# Minibinder variants against mesenchymal stem cell protein DSCD75

The target was mesenchymal stem cell protein DSCD75 from Rhodospirillales.

Target sequence: MNLWLRLLRVIVGALLGRRIGLFKASALTFRVWPTDLDLNIHMNNARYLSVMDLGRTDLIIRTGLHKLMLRHKWQAVIGGATVRYRRPLKPFQRFDLSTRLLYWDDRWIYLEQTITTADGAVACSAMVKAVFTAGGKRVSPAETVAAAGHDAPSPEVPGWVNAWQAMEQTADTARAV

Starting binder sequence: HKSLDEQIFENFPASAKFYDKVFEKAAEAMEEAGFDTDKNFEYELFIQGNTVKIFFELDGELIVKTVQV

Modelled complex:
């Protein structure tokens, strides 16, 4: 199944499916198709990220954020990602994608995305930071969360977010401590 | 020197074309160091704008490469 057919299936499934709370995980199931493969008959590593885009689309729709995006003319912007590859995916192998909002600060919303095989093993994981913009201006994460109906403060900062932010604060990332 | 709008649009583009370029550049850097990307599936990317840091292990040693996309 090519990527645009997957996108259509994800959008229709999310619009017709159950709504989830802002902090619940989006859950999608896929199968590796021949169009996903590289020359060594495993899923192409760039395709993992394209599949993860689909998970963020599902999350946006199922949480109702898509309605805020339409109403306020918000666009989603990805500020950065960390991606950890662990296992190849084989032809026709089923895999599950989890996507969830874990944390936000004054600049970014932080998402956790995990691809697992049927036996529960992690094939790939990513940490993604994102923000909405309107007319090229940043919408604060607190405004986004409040508009979505959540008025509590952000959860305690996850340790991986601290490590990520420390890495970004280094003026020369090639000289990391 | 860049405006806020330019900073935002220089962030990580969520597109298959960008992802292909990321892995093309990352694979080149890893293979130049002797890491066979067709046989080894354990590595980590840190993607920030057009800058990618690649973390991989070769013969028990952690190697870090930085590429521009």
């Amino acid at each position: 199944m090519n990527l645009w057919l997957r996108l259509l299936r994800v959008i229709v499934g999310a619009l017709l499916g159950r709504r989830i709370g802002l902090f619940k995980a989006s859950a999608l199931t896929f199968r590796v198709w021949p169009t996903d493969l590289d020359l060594n008959i495993h899923m192409n590593n760039a395709r993992y990220l394209s599949v993860m885009d689909l998970g963020r689309t599902d999350l946006i729709i199922r949480t109702g954020l898509h309605k805020l995006m339409l109403r306020h003319k918000w666009q989603a912007v990805i500020g950065g990602a960390t991606v950890r590859y662990r296992r190849p995916l084989k032809p026709f192998q089923r895999f599950d994608l989890s996507t969830r909002l874990l944390y936000w600060d004054d600049r970014w919303i932080y998402l956790e995305q995990t691809i697992t095989t049927a036996d529960g093993a992690v094939a790939c994981s990513a940490m993604v930071k994102a923000v909405f913009t309107a007319g090229g201006k940043r919408v604060s994460p607190a405004e986004t969360v409040a508009a979505a109906g959540h008025d509590a403060p952000s959860p305690e900062v996850p340790g991986w977010v601290n490590a990520w932010q420390a890495m970004e604060q280094t003026a020369d990332t090639a000289r990391a401590v | 020197h860049k405006s806020l709008d330019e900073q935002i649009f220089e962030n990580f583009p969520a597109s298959a074309k960008f992802y292909d370029k990321v892995f093309e550049k990352a694979a080149e850097a890893m293979e130049e160091a002797g890491f066979d990307t067709d046989k080894n599936f354990e590595y980590e990317l840190f993607i920030q704008g057009n800058t990618v840091k690649i973390f991989f292990e070769l013969d028990g040693e952690l190697i870090v490469k930085t590429v521009q996309v």

All structures and outcomes here came from computational prediction, and none was measured in an experiment.

## Helix 1 and the strand pairing

Variant 1 changed the binder's Y to M at position 19 and Y to Q at position 43. Computed binding fell sharply. In helix 1, Y19 had lain against target A46, L49 and S50 and hydrogen-bonded to D53. In strand 1, Y43 had bonded to target N45 and the Y85 backbone. The variant could not be placed reliably, leaving its new contacts unknown.

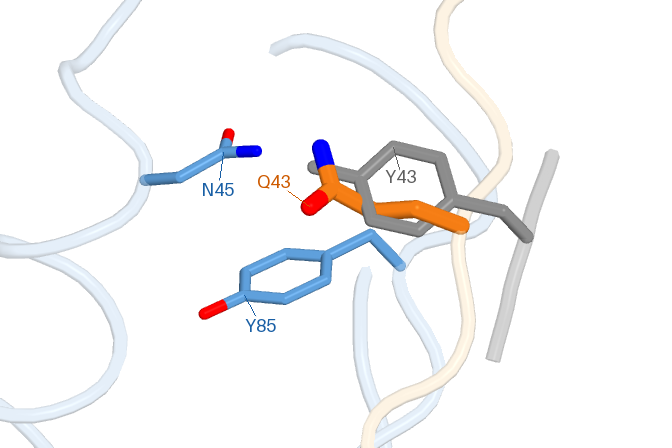
Y to Q at position 43, with the old side chain gray, the new one orange, and target N45 and Y85 blue. Each close-up shows one of several predicted models, with close polar atoms joined by dashes; a bond that most other predictions lack is treated as absent in the text.

Variant 2 combined Y to D at position 19 with F to Y at loop position 41. Predicted binding was far weaker. In a shifted pose, binder D19 had no lasting contact, while Y41 kept target R87 and P88 but lost H42. A short, negative side chain probably suited the neighborhood of target D53 poorly.

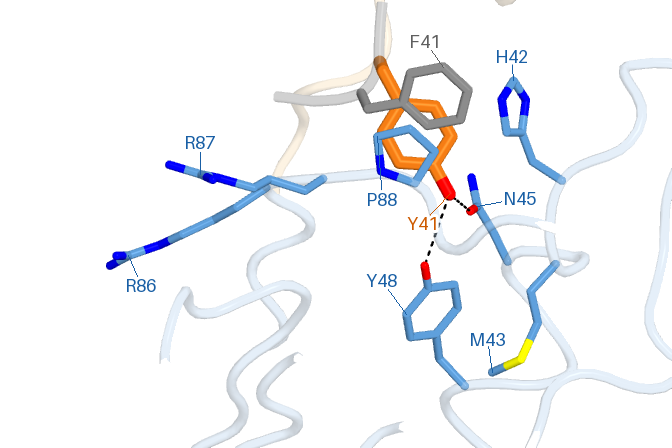
F to Y at position 41, with target H42, R87 and P88.

Variant 3, F to L at position 12 and A to Q at position 16, left computed binding about level. The binder shifted, and position 12 traded target I78, G80 and A81 for the hydrophobic L3, W4 and L7. Binder Q16 added hydrogen bonds to target R47 and S50, with no net benefit.

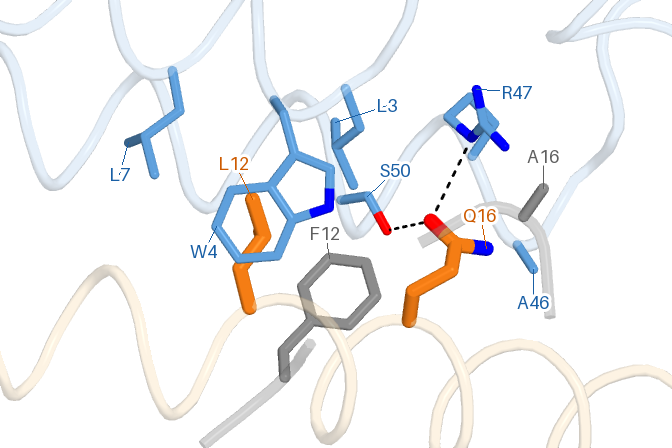
F to L at position 12 and A to Q at position 16, with the old binder overlaid on the new pose near target L3, W4, L7, R47 and S50.

Variant 4 changed F to L at position 46 in strand 1, and the modelled interface improved. Leucine kept target W164, M167 and E168 but let go of T82. The pose moved, and binder Q48 and K53 gained hydrogen bonds to target E168 and the T170 backbone, respectively. The smaller side chain may have allowed this seating. This became the parent sequence.

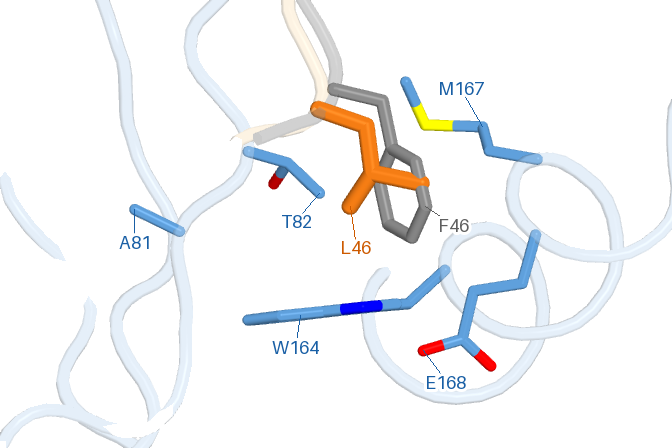
F to L at position 46, with target T82, W164, M167 and E168.

## The sheet and the helix face

Variant 5 carried I to S at position 47 and K to A at position 65. Computed binding went down. Binder S47 kept the backbone bond to target A81, and position 65 remained peripheral, but binder I63 and V64 lost packing against target T170, A171 and T173. Both replacements favor strands less and may have loosened the sheet.

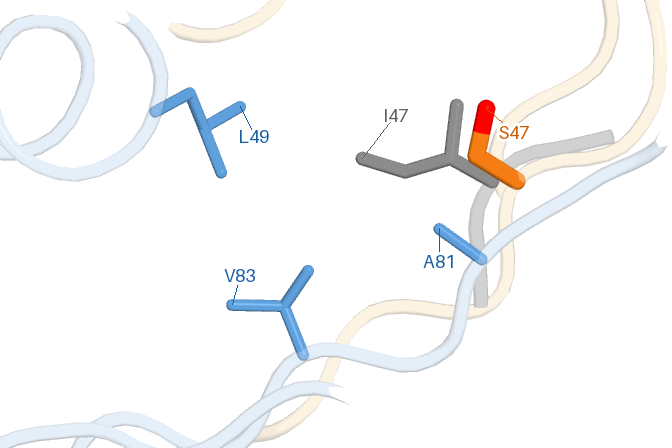
I to S at position 47, with target L49, A81 and V83.

Variant 6 paired Y to M at position 19 with V to Q at position 64 in strand 3. The modelled interface deteriorated greatly. Methionine retained only target L49, losing the hydrogen bond to D53. Binder Q64 kept its backbone pairing with target T173 and added bonds to T170 and A171. The missing tyrosine seemed the likelier cause, though it was not isolated.

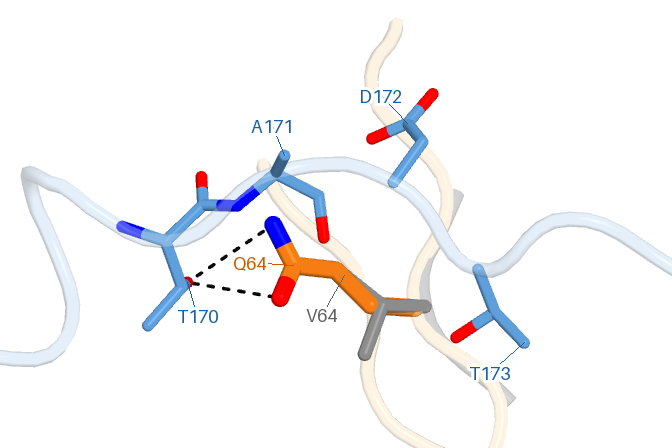
V to Q at position 64, with target T170 through T173.

Variant 7, L to Q at position 4 and V to H at position 64, was predicted to weaken binding. Neither residue at position 4 held a steady contact. The pose shifted, and histidine only grazed target T170 and A171, where valine had packed closely and paired with the T173 backbone.

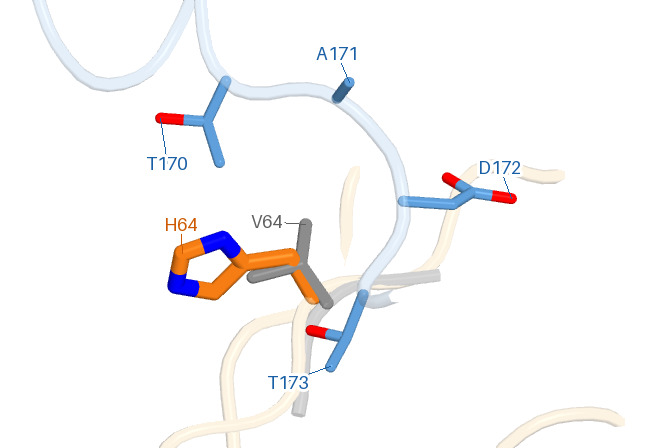
V to H at position 64, with target T170 through T173.

Variant 8 changed F to L at position 12 alone. Predicted binding hardly moved. In the parent sequence, F12 touched target L3, L7, D53 and L54, whereas leucine touched L3, W4 and L7. This patch apparently accepted either hydrophobic side chain.

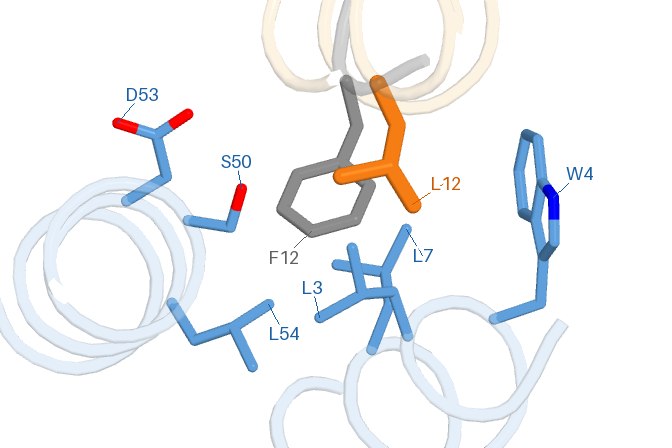
F to L at position 12, with target L3, W4, L7, D53 and L54.

Variant 9 brought F to N at position 23 and Y to E at position 43, and computed binding held steady. In helix 1, N23 exchanged packing on target N45 and A46 for a hydrogen bond to N44. Binder E43 lost the bond to target N45 but kept the Y85 backbone pairing, suggesting that this tyrosine's ring was dispensable.

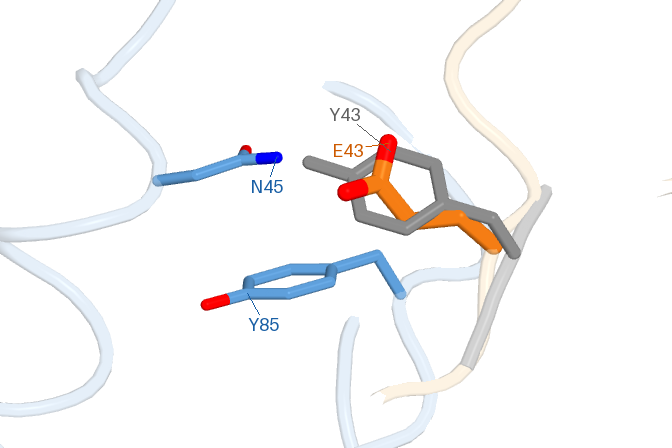
Y to E at position 43, with target N45 and Y85.

Variant 10 changed Y to R at position 19 and D to L at position 20. Predicted binding was weaker. Arginine formed a salt bridge with target D53 and a hydrogen bond to S50, while binder L20 took over the contact with target A46. Charge pairing apparently could not replace the fit of the aromatic ring, although the leucine may also have cost something.

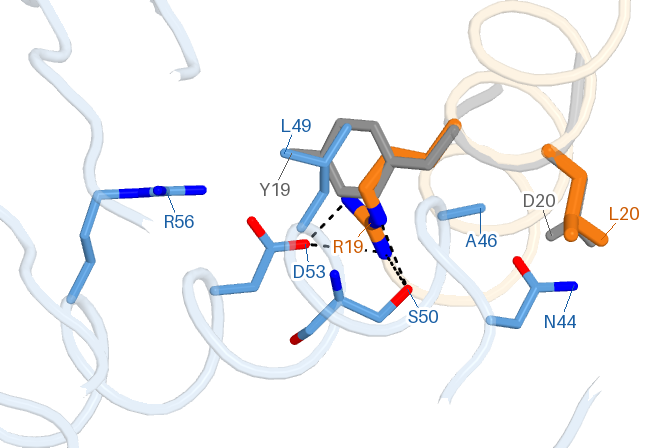
Y to R at position 19 and D to L at position 20, with target A46, L49, S50 and D53.

Variant 11, D to E at position 20, made little difference to computed binding. The longer acid rested against target A46, which aspartate had only brushed, but gained no polar partner.

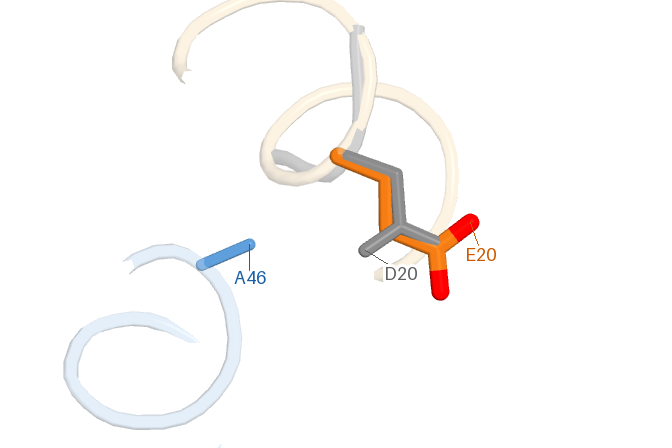
D to E at position 20, with target A46.

Variant 12 combined L to K at position 45 with K to M at position 53. Computed binding dropped steeply. Binder K45 kept its backbone pairing with target V83 and hydrogen-bonded to Y85. In strand 2, M53 touched target A171 but lost the bond to the T170 backbone, and binder Q48 lost its bond to target E168. Partly burying a charge, losing those bonds, or both could explain the drop.

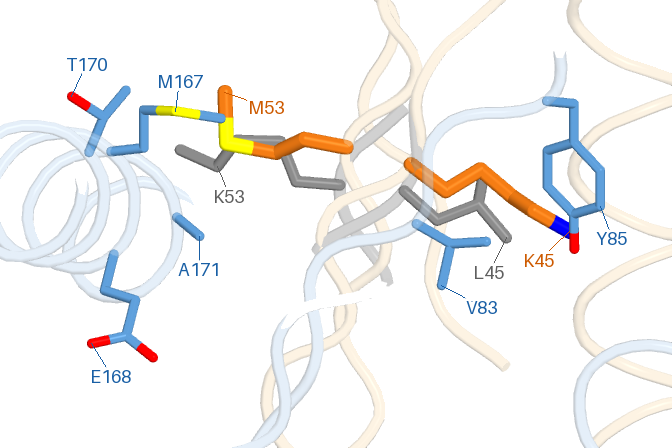
L to K at position 45 and K to M at position 53, with target V83, Y85, T170 and A171.

## The loop, strand 3 and the ends of helix 1

Variant 13 carried D to N at position 38 and K to M at position 65. Predicted binding stayed much the same. Binder N38 preserved the loop's hydrogen bond to target N40, which evidently needed no charge, and binder M65 stayed at the fringe.

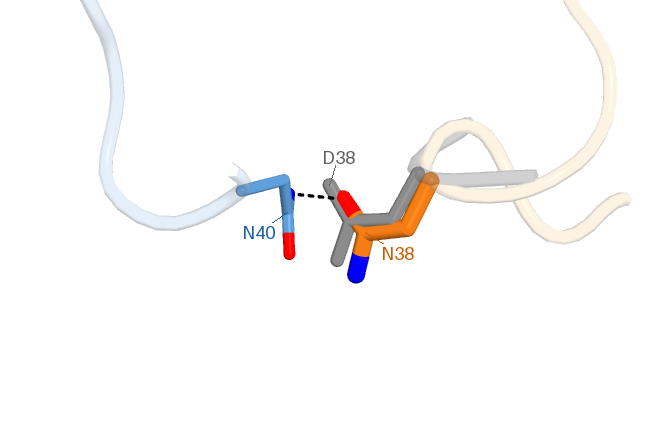
D to N at position 38, with target N40.

Variant 14 changed only V to H at position 64, and the modelled interface deteriorated. Close packing on target T170 through D172 and the backbone bonds to T173 were lost. The bulky ring probably kept the two backbones apart.

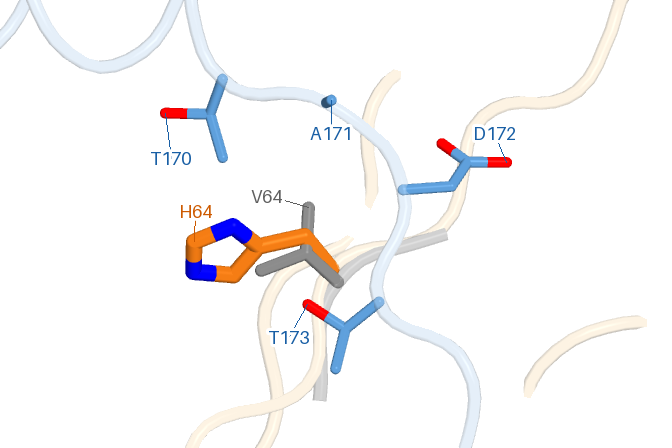
V to H at position 64, beside target T170, A171, D172 and T173.

Variant 15, F to Y at position 12 and V to I at position 64, left predicted binding essentially unchanged. Tyrosine kept phenylalanine's contacts. Isoleucine, beta-branched like valine, preserved the pairing with target T173. Binder Q48 lost its bond to target E168 without evident cost.

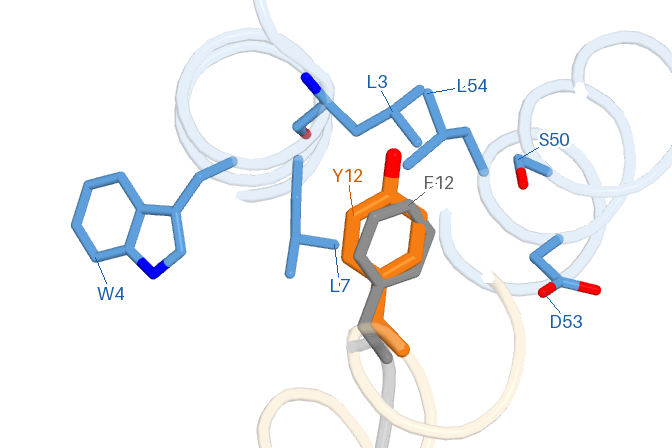
F to Y at position 12, with target L3, L7, D53 and L54.

Variant 16 changed D to M at position 5 and D to G at position 38. Computed binding went up. Near the start of helix 1, methionine reached target I11, where aspartate had made no stable contact. Glycine gave up the bond to target N40. New hydrophobic packing or a freer loop may have helped, and both changes entered the parent sequence.

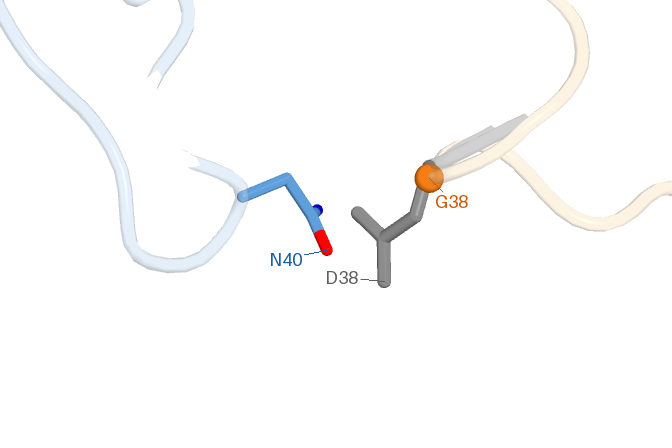
D to G at position 38, with target N40.

Variant 17, M to F at position 5 and F to I at position 23, was predicted to strengthen binding. Binder F5 covered target L15 as well as I11. Binder I23 touched target N45, A46 and Y85, where phenylalanine had reached only N45 in the parent sequence. Both changes broadened the packing, so neither could take sole credit, and both were carried forward.

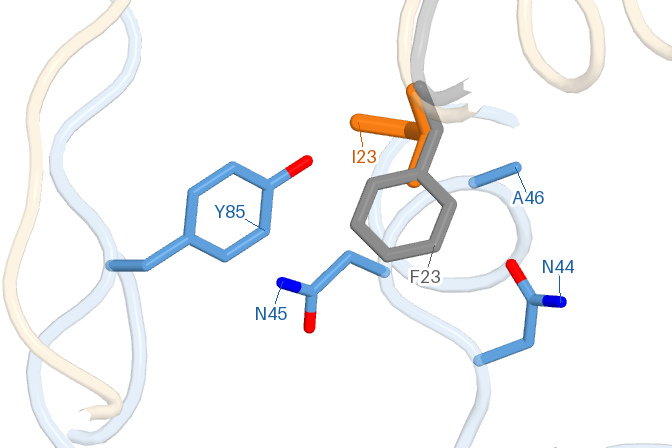
F to I at position 23, with target N45, A46 and Y85.

Variant 18 changed F to T at position 41, with no clear effect on computed binding. Threonine lost target H42, kept P88 and hydrogen-bonded to the R86 backbone, apparently an even trade. The change was not kept.

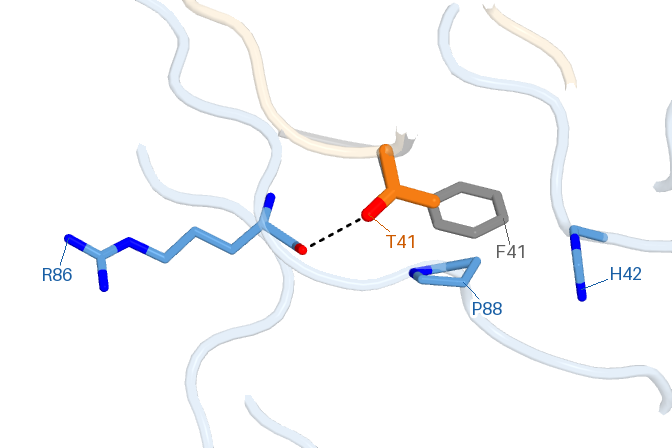
F to T at position 41, with target H42, R86 and P88.

## The whole interface

Variant 17 was the best overall, with far stronger predicted binding than the start. It carried D to F at position 5, F to I at position 23, D to G at position 38 and F to L at position 46.

Final binder sequence: HKSLFEQIFENFPASAKFYDKVIEKAAEAMEEAGFDTGKNFEYELLIQGNTVKIFFELDGELIVKTVQV

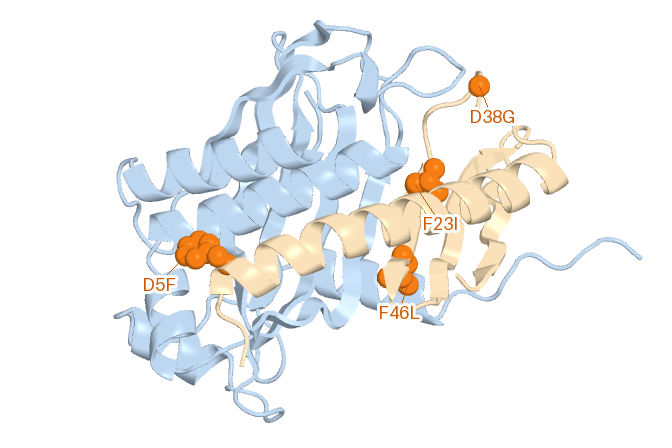
The final complex, with the target pale blue, the binder pale orange and side chains that differ from the start as orange spheres.

The predictions favored a binder whose backbone paired with the target in two places: positions 43, 45 and 47 with target Y85, V83 and A81, and position 64 with target T173. They preferred valine or isoleucine to histidine at 64, and leucine to phenylalanine at 46.

Along helix 1, they favored tyrosine at 19, whose ring packed on the target's helix while it hydrogen-bonded to D53. Every variant replacing it had weaker predicted binding, though each carried a second change. The best design also placed a large hydrophobic residue at 5 against target I11 and L15, isoleucine at 23 and glycine at 38. Position 12 accepted phenylalanine, leucine or tyrosine against target L3 and L7.

The predictions disfavored methionine, aspartate or arginine at 19, lysine at 45 combined with methionine at 53, and serine at 47 combined with alanine at 65. Extra hydrogen bonds or a salt bridge gave no predicted gain in variants that gave up the tyrosine at 19.